# Mutational analysis of a nanobody against an Agromyces DUF2255 family protein

## The starting interface

The starting design was a 123-residue nanobody (VHH) that sat against strands, loops and a helix of its target, a DUF2255 family protein from Agromyces. All structures and binding outcomes here are predictions, with no experimental measurements behind them.

Target: MATDDDLTEFLRVTDVVRIVTTTRDGRTIATPIWAVDVDGASFIRSEYGHDAKWFRRATRNPGVGFETPAGIRAVELQVIDGADPLEAAVDEALRAKYGHRRASLAAMLTPLAHGTTQRVVPLGRPL

Starting nanobody: EVQLVESGGGLVQAGGSLRLSCAASGFTFSDNPMGWYRQAPGKQRVVVASIFISGSTTYSNSVKGRFTISRDNAKNTVYLQMNSLKPEDTAVYYCAKRKLLGRINSVDSADYWGQGTQVTVSS

This is the structural model for those sequences.
Amino acid sequence: MATDDDLTEFLRVTDVVRIVTTTRDGRTIATPIWAVDVDGASFIRSEYGHDAKWFRRATRNPGVGFETPAGIRAVELQVIDGADPLEAAVDEALRAKYGHRRASLAAMLTPLAHGTTQRVVPLGRPL
Amino acid sequence: EVQLVESGGGLVQAGGSLRLSCAASGFTFSDNPMGWYRQAPGKQRVVVASIFISGSTTYSNSVKGRFTISRDNAKNTVYLQMNSLKPEDTAVYYCAKRKLLGRINSVDSADYWGQGTQVTVSS
């Protein structure tokens, strides 16, 4: 359950996942977000762009993870290039996984949200 | 305070090799992505190579296959091995502490810079 493949599969199949970010004084905060899979890699976006508190915490403080049944798993978030063909693939994955949530999906497909697309890289350890 | 001190630059003939080192202090080294950037005369500073917390690396197209970035977390040091050097590699090379969520190919991806070390490749 605690392997990198287990985390990637959990993020692929779970409807709403909880990203864990860290405050400057070391406390952790869990925030519900969406996650999608593209070719065995996990991706996330911020609906509110750079203004989301979890995004600002992740930008400023190390220590990012995801809640899973096996505990909080540490990850590294990597911004993808806006011209990367992965942006379009992430759009398609979002439509496929969340098409039944049309209003919330629309917010995830805006230029604001596109600027925040992150690849989720497992670190192979608990947070 | 964050400090980044580059060393290992110099004059080398085309086809030669150099190894750059960057000693880091003032932050938790293993919790942060690091990078090498360069600025050629009259040009803008650009990304050369990055190494992330996970150990994954990225390279600009102009250096892929010739340059290798690495890190030693026990020594708080990042390295750039530069092989098969060309006159076009002539630049000031800067060590950088990267933003946790910085864009891979942008100069805006760095929080802090070193003073730089000159690399000059002669033909």
């Amino acid at each position: 359950m605690a392997t990198d493949d287990d985390l990637t599969e959990f993020l692929r199949v779970t409807d709403v996942v909880r990203i864990v970010t860290t405050t400057r004084d070391g406390r952790t905060i869990a925030t519900p977000i969406w996650a999608v899979d593209v070719d065995g890699a996990s991706f996330i976006r911020s609906e509110y762009g750079h203004d989301a508190k979890w995004f600002r915490r992740a930008t400023r403080n190390p220590g990012v993870g995801f809640e899973t049944p096996a505990g909080i798993r540490a990850v590294e978030l990597q911004v993808i290039d806006g011209a990367d063909p992965l942006e379009a693939a992430v759009d398609e994955a979002l439509r496929a996984k969340y098409g039944h949530r049309r209003a919330s999906l629309a917010a995830m497909l805006t230029p604001l949200a596109h600027g925040t697309t992150q690849r989720v890289v497992p670190l192979g350890r608990p947070l | 305070e964050v400090q980044l001190v580059e060393s290992g630059g110099g004059l080398v003939q085309a086809g030669g090799s150099l190894r750059l080192s960057c000693a880091a202090s003032g932050f938790t080294f293993s919790d942060n992505p690091m990078g090498w950037y360069r600025q050629a005369p009259g040009k803008q500073r650009v990304v050369v190579a990055s190494i992330f917390i996970s150990g994954s690396t990225t390279y600009s197209n102009s250096v892929k296959g010739r340059f290798t970035i690495s890190r030693d977390n026990a020594k708080n040091t990042v390295y750039l091995q530069m092989n098969s050097l060309k006159p076009e590699d002539t630049a000031v090379y800067y060590c950088a502490k990267r933003k946790l969520l910085g864009r891979i190919n942008s100069v805006d991806s760095a929080d802090y810079w070193g003073q730089g070390t000159q690399v000059t490749v002669s033909s």

Residues are numbered sequentially along each chain, not by an antibody scheme. In the binder's CDR2, F52, I53, S54 and S56 met the target strand carrying E76 and Q78. In CDR3, L100 and L101 covered the target helix and loop around T59, while R103 and N105 reached target V79 and D81, respectively. CDR1 contributed D31, beside target P62. Each mutant was compared with the reference, meaning the best design up to that point.

## CDR2 and the surface around target P62

F52H, in CDR2, was predicted to destabilize the complex severely. The phenylalanine had lain against target E76 and Q78, whereas the histidine mutant could not be placed reliably. A smaller, more polar ring may cover the aliphatic parts of those side chains less well.

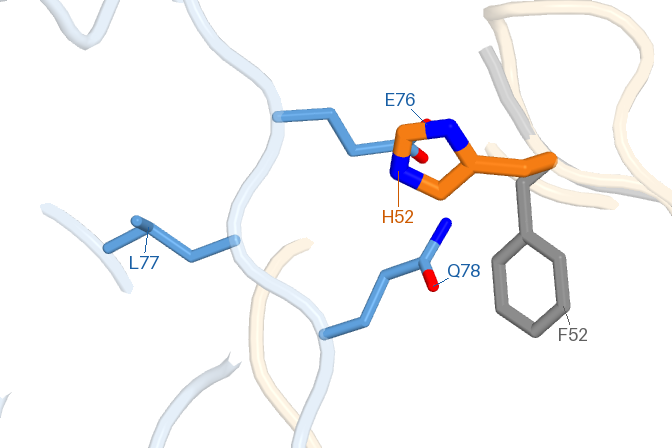
F52H overlaid on the reference pose near target E76, L77 and Q78, with the old side chain gray, the new one orange and target residues blue. Dashes in these pictures mark polar contacts in a single prediction; the text follows the consensus of the predictions, so the two can differ.

S56L, also in CDR2, reduced predicted binding. The serine had formed a hydrogen bond with target Q78, and the mutant's binding mode was uncertain. Leucine has no hydroxyl to offer that amide, which probably contributed.

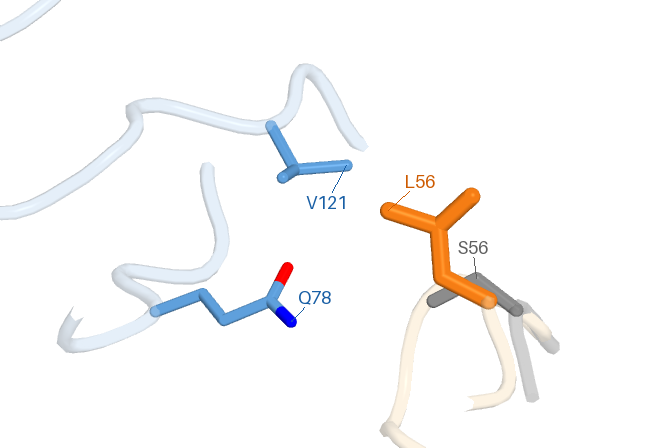
S56L beside target Q78 and V121.

The CDR1 mutant D31I underperformed badly in silico. Aspartate had rested against target P62, but isoleucine gave no dependable model of the complex. Although a hydrophobic group might seem a natural partner for proline, this position may need a small or polar residue.

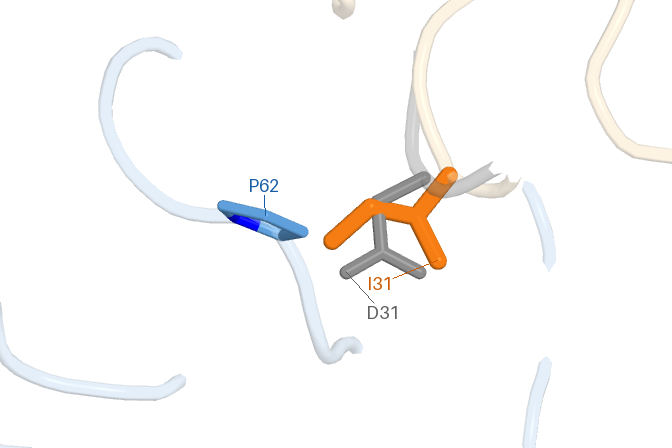
D31I superimposed on the reference pose, with target P62.

In CDR3, L100V was expected to reduce affinity sharply. The leucine had spanned target T59, N61 and P62, where the helix gives way to a loop, and the mutant had no well-defined placement. Valine is shorter and branches at the β-carbon, so it may fit this surface poorly.

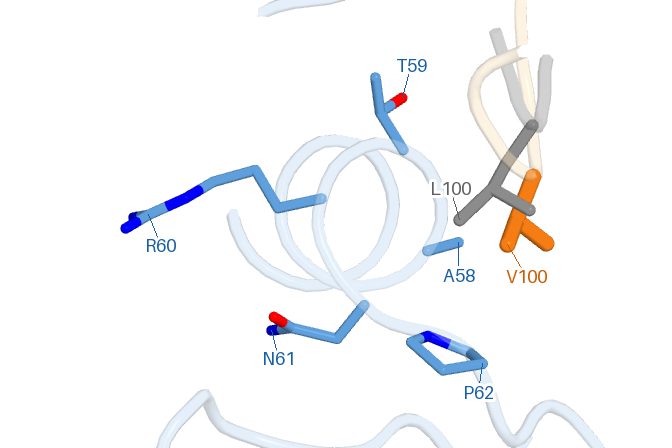
L100V with target A58, T59, R60, N61 and P62.

Together, the CDR2 mutations S56T and T58Y improved predicted binding, and both entered the reference. Threonine retained a hydroxyl and the hydrogen bond to target Q78. Binder residue 58 made no consistent contact as either threonine or tyrosine. The contacts therefore did not explain the gain, and neither mutation could be credited alone.

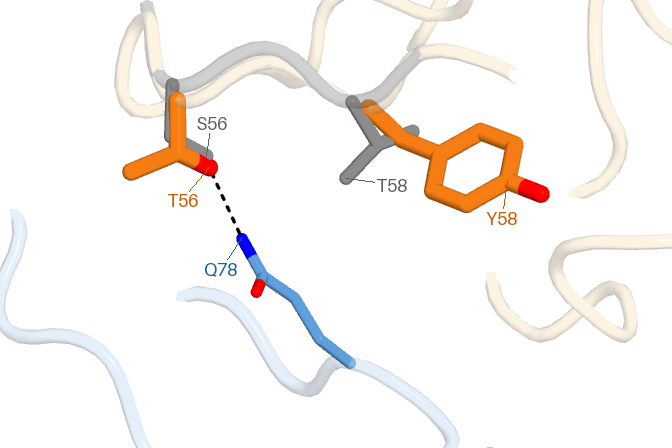
S56T and T58Y with target Q78.

I53L, in the same loop, underperformed the updated reference in silico. Both isomers touched target E76 and L123 and bonded to E76 through their backbone. A subtle difference in shape may have mattered, but the contacts revealed no cause.

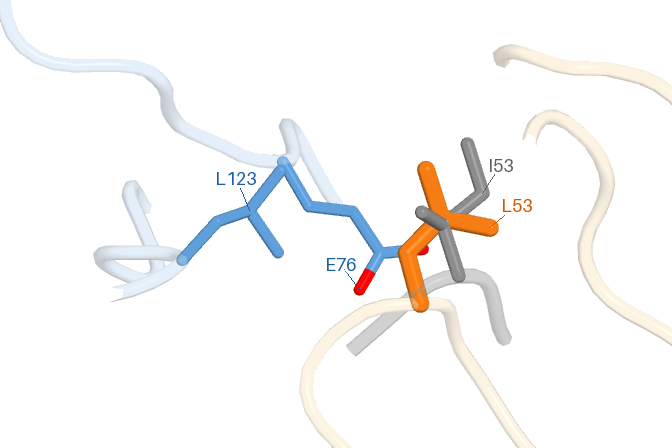
I53L next to target E76 and L123.

## CDR3 and the target helix

L101I was predicted to destabilize the complex. The leucine had occupied a largely hydrophobic patch formed by target F55, A58, T59 and L77. Isoleucine kept the helix contacts but exchanged L77 for target V79 and Q118, suggesting that moving the branch point seated the side chain less favorably.

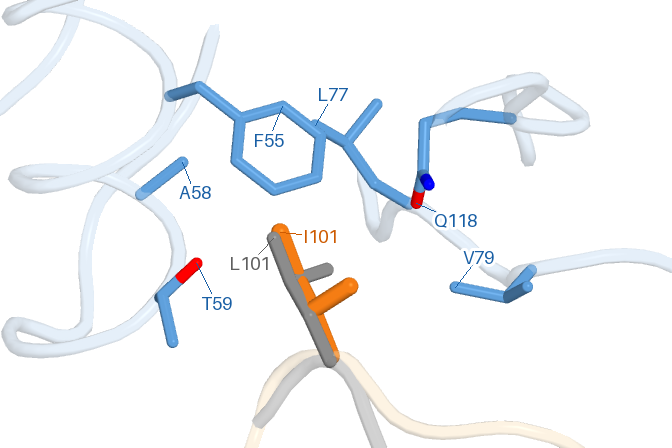
L101I among target F55, A58, T59, L77, V79 and Q118.

With L100I, predicted binding was greatly reduced. Leucine's fit against target T59, N61 and P62 gave way to an unresolved binding mode. Isoleucine matches leucine in size, so the β-branching it shares with valine was the likelier problem.

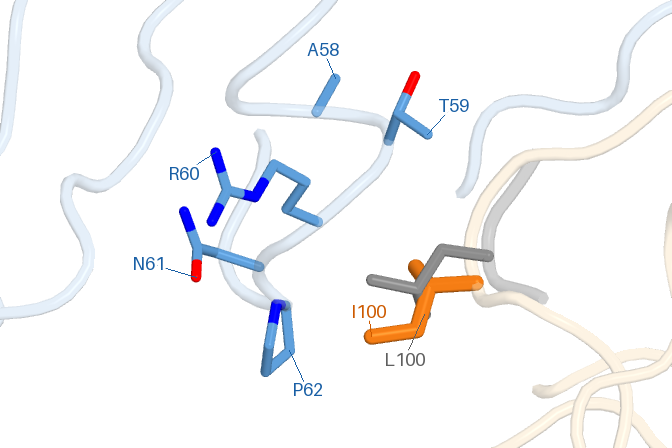
L100I alongside target A58 through P62.

V107A, further along CDR3, outperformed the reference in silico and was carried forward. Neither side chain engaged the target persistently, but binder I104 gained a contact with target D81. The smaller residue may have acted indirectly, by letting the loop settle differently.

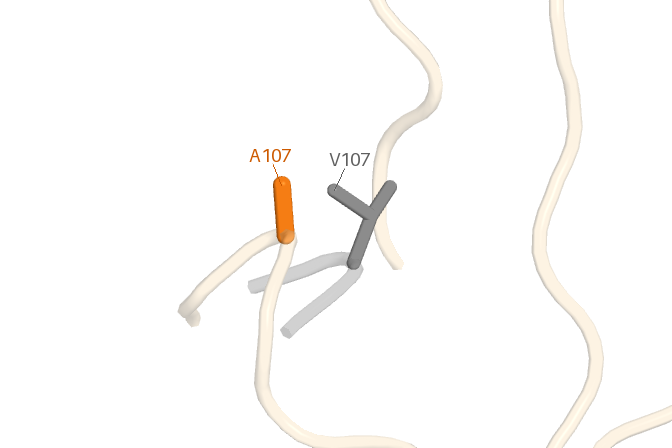
V107A, with no target residue near enough to be drawn.

## CDR2 at target E76

I53Y was expected to cause a large loss of affinity. The isoleucine had fitted against target E76 and L123, with a backbone hydrogen bond to E76, whereas the tyrosine mutant found no convincing orientation. Taken with I53L, this suggested a site suited to isoleucine's compact, β-branched shape.

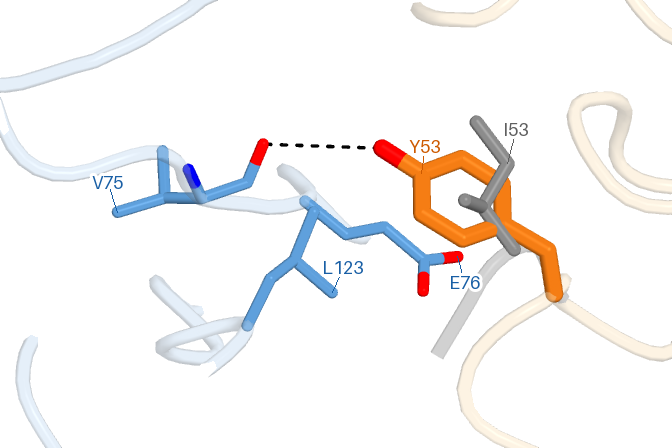
I53Y with target V75, E76 and L123.

The neighboring mutation S54Q strongly destabilized the predicted complex. Serine had formed hydrogen bonds to target E76 through both backbone and side chain, and no trustworthy arrangement emerged with glutamine. Although glutamine can donate hydrogen bonds, it was probably too long to reproduce this close hold on the carboxylate.

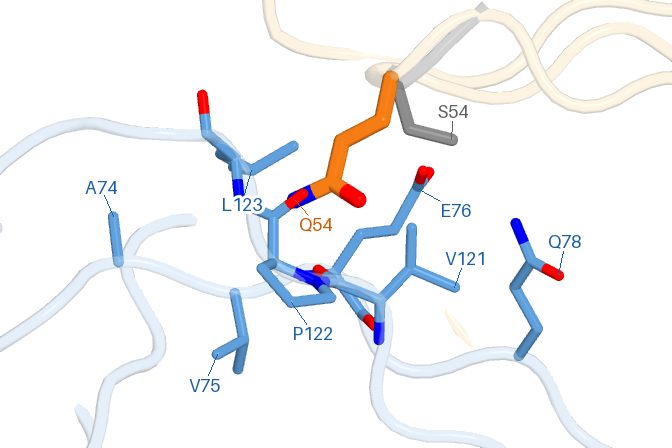
S54Q overlaid on the reference pose, with target A74, V75, E76, Q78, V121, P122 and L123.

## CDR3 near target D81, and CDR1

R103Q lowered predicted binding substantially. In the reference at this stage, the CDR3 arginine donated a hydrogen bond to the backbone of target G115. The glutamine mutant could not be positioned with confidence. It plausibly lacked the necessary reach, or the positive charge that would complement nearby target D81.

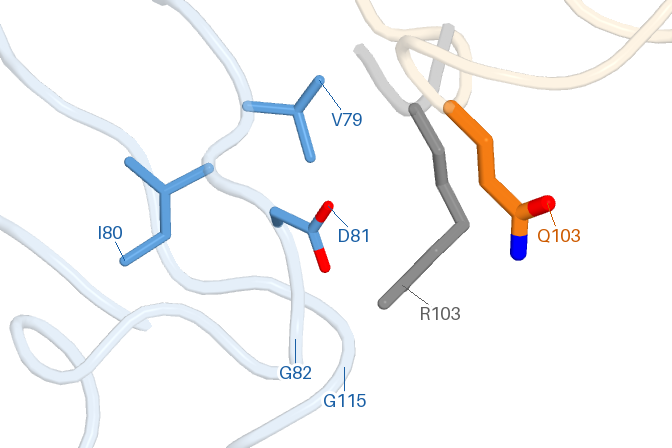
R103Q near target V79, I80, D81, G82 and G115.

N105G, in CDR3, was expected to enhance affinity and became part of the reference. The asparagine, initially hydrogen-bonded to target D81, by now simply leaned against it. Glycine made no lasting contact, but binder R103 gained one with D81. Removing the side chain may have given the arginine room or allowed a more suitable backbone conformation.

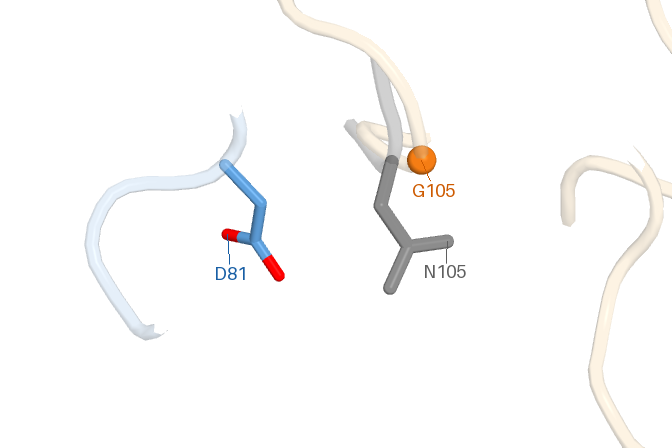
N105G beside target D81.

The double mutant carrying D31W in CDR1 and R103N in CDR3 underperformed by a wide margin in silico. D31 had touched target P62, while R103 had lain along target V79 and D81 and formed hydrogen bonds to the backbone of I80 and G115. The mutant's own contacts could not be assigned reliably. The result agreed with earlier losses at both positions, although the share of each mutation remained unknown.

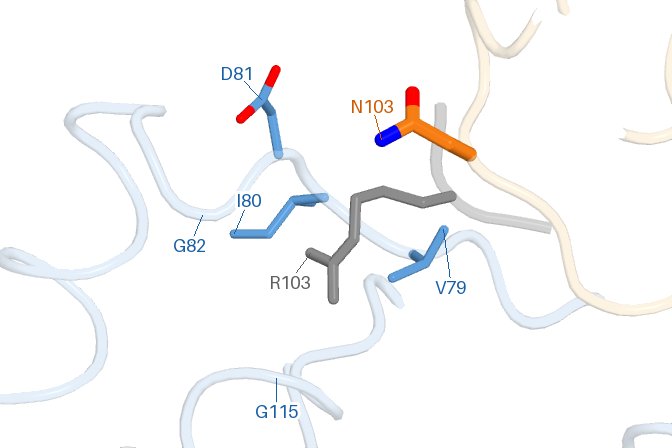
R103N with target V79, I80, D81, G82 and G115.

## The hydrophobic patch and the adjoining strand

For L101T, in CDR3, predicted binding fell steeply. Leucine had nestled among target F55, A58, T59, L77 and, in this reference, V79, while threonine left the docking uncertain. Threonine is β-branched like isoleucine but also smaller and polar, which may explain the heavier penalty on a hydrophobic surface.

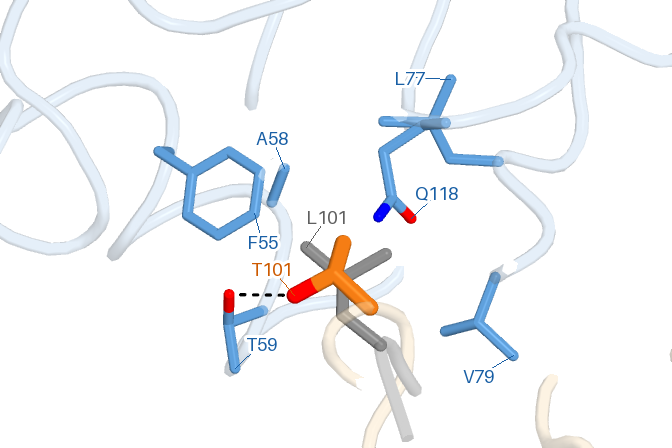
L101T among target F55, A58, T59, L77, V79 and Q118.

S54Y, in CDR2, was predicted to be highly destabilizing to the complex. Serine had held target E76 through its backbone and hydroxyl, and the tyrosine mutant yielded no credible bound geometry. As with glutamine, the polar group probably lay too far from the backbone to do the same job.

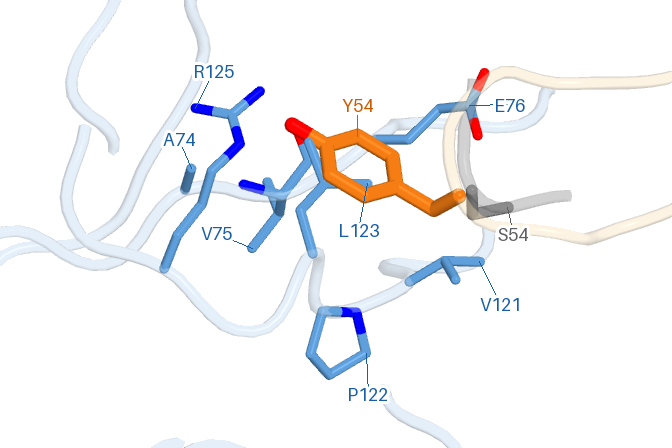
S54Y superimposed on the reference pose, with target A74, V75, E76, V121, P122, L123 and R125.

## The interface as a whole

The best design combined S56T, T58Y, N105G and V107A. It far outperformed the starting nanobody in silico, and its interface was modelled with confidence. The original CDR1 and CDR2 contacts persisted, while CDR3 showed more extensive contacts from R103 and a main-chain hydrogen bond between binder I104 and target V79.

Final nanobody: EVQLVESGGGLVQAGGSLRLSCAASGFTFSDNPMGWYRQAPGKQRVVVASIFISGTTYYSNSVKGRFTISRDNAKNTVYLQMNSLKPEDTAVYYCAKRKLLGRIGSADSADYWGQGTQVTVSS

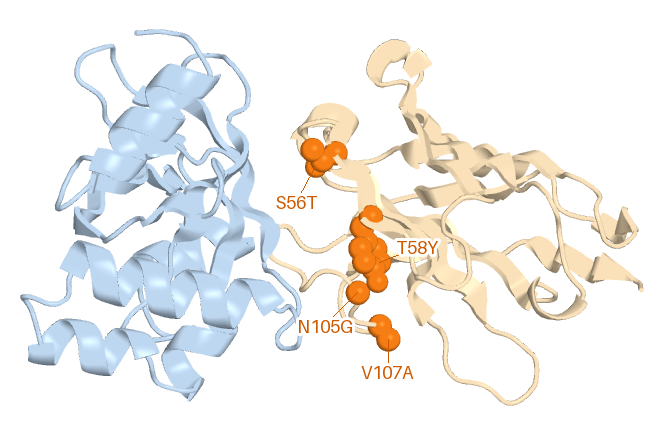
The final complex, with the target pale blue, the binder pale orange and side chains that differ from the start as orange spheres.

Along the target strand, the predictions favored a binder with phenylalanine at 52 over target E76 and Q78, isoleucine at 53 against target L123, and small hydroxyl residues at 54 and 56 to bond with E76 and Q78, respectively. In CDR3 they favored leucine at 100 beside target T59, N61 and P62, leucine at 101 in the patch around target F55, and a long, cationic arginine at 103 reaching target D81 and the G115 backbone. Glycine at binder position 105 and alanine at 107 were preferred, apparently because they helped neighboring residues engage.

The predictions argued against β-branched residues at binder positions 100 and 101, long or bulky side chains at 54, shorter neutral replacements for R103, and large hydrophobic residues at 31 or 56. Even seemingly mild exchanges such as F52H and I53L were disfavored, so this target appeared to select for precise side-chain shape as well as chemical class.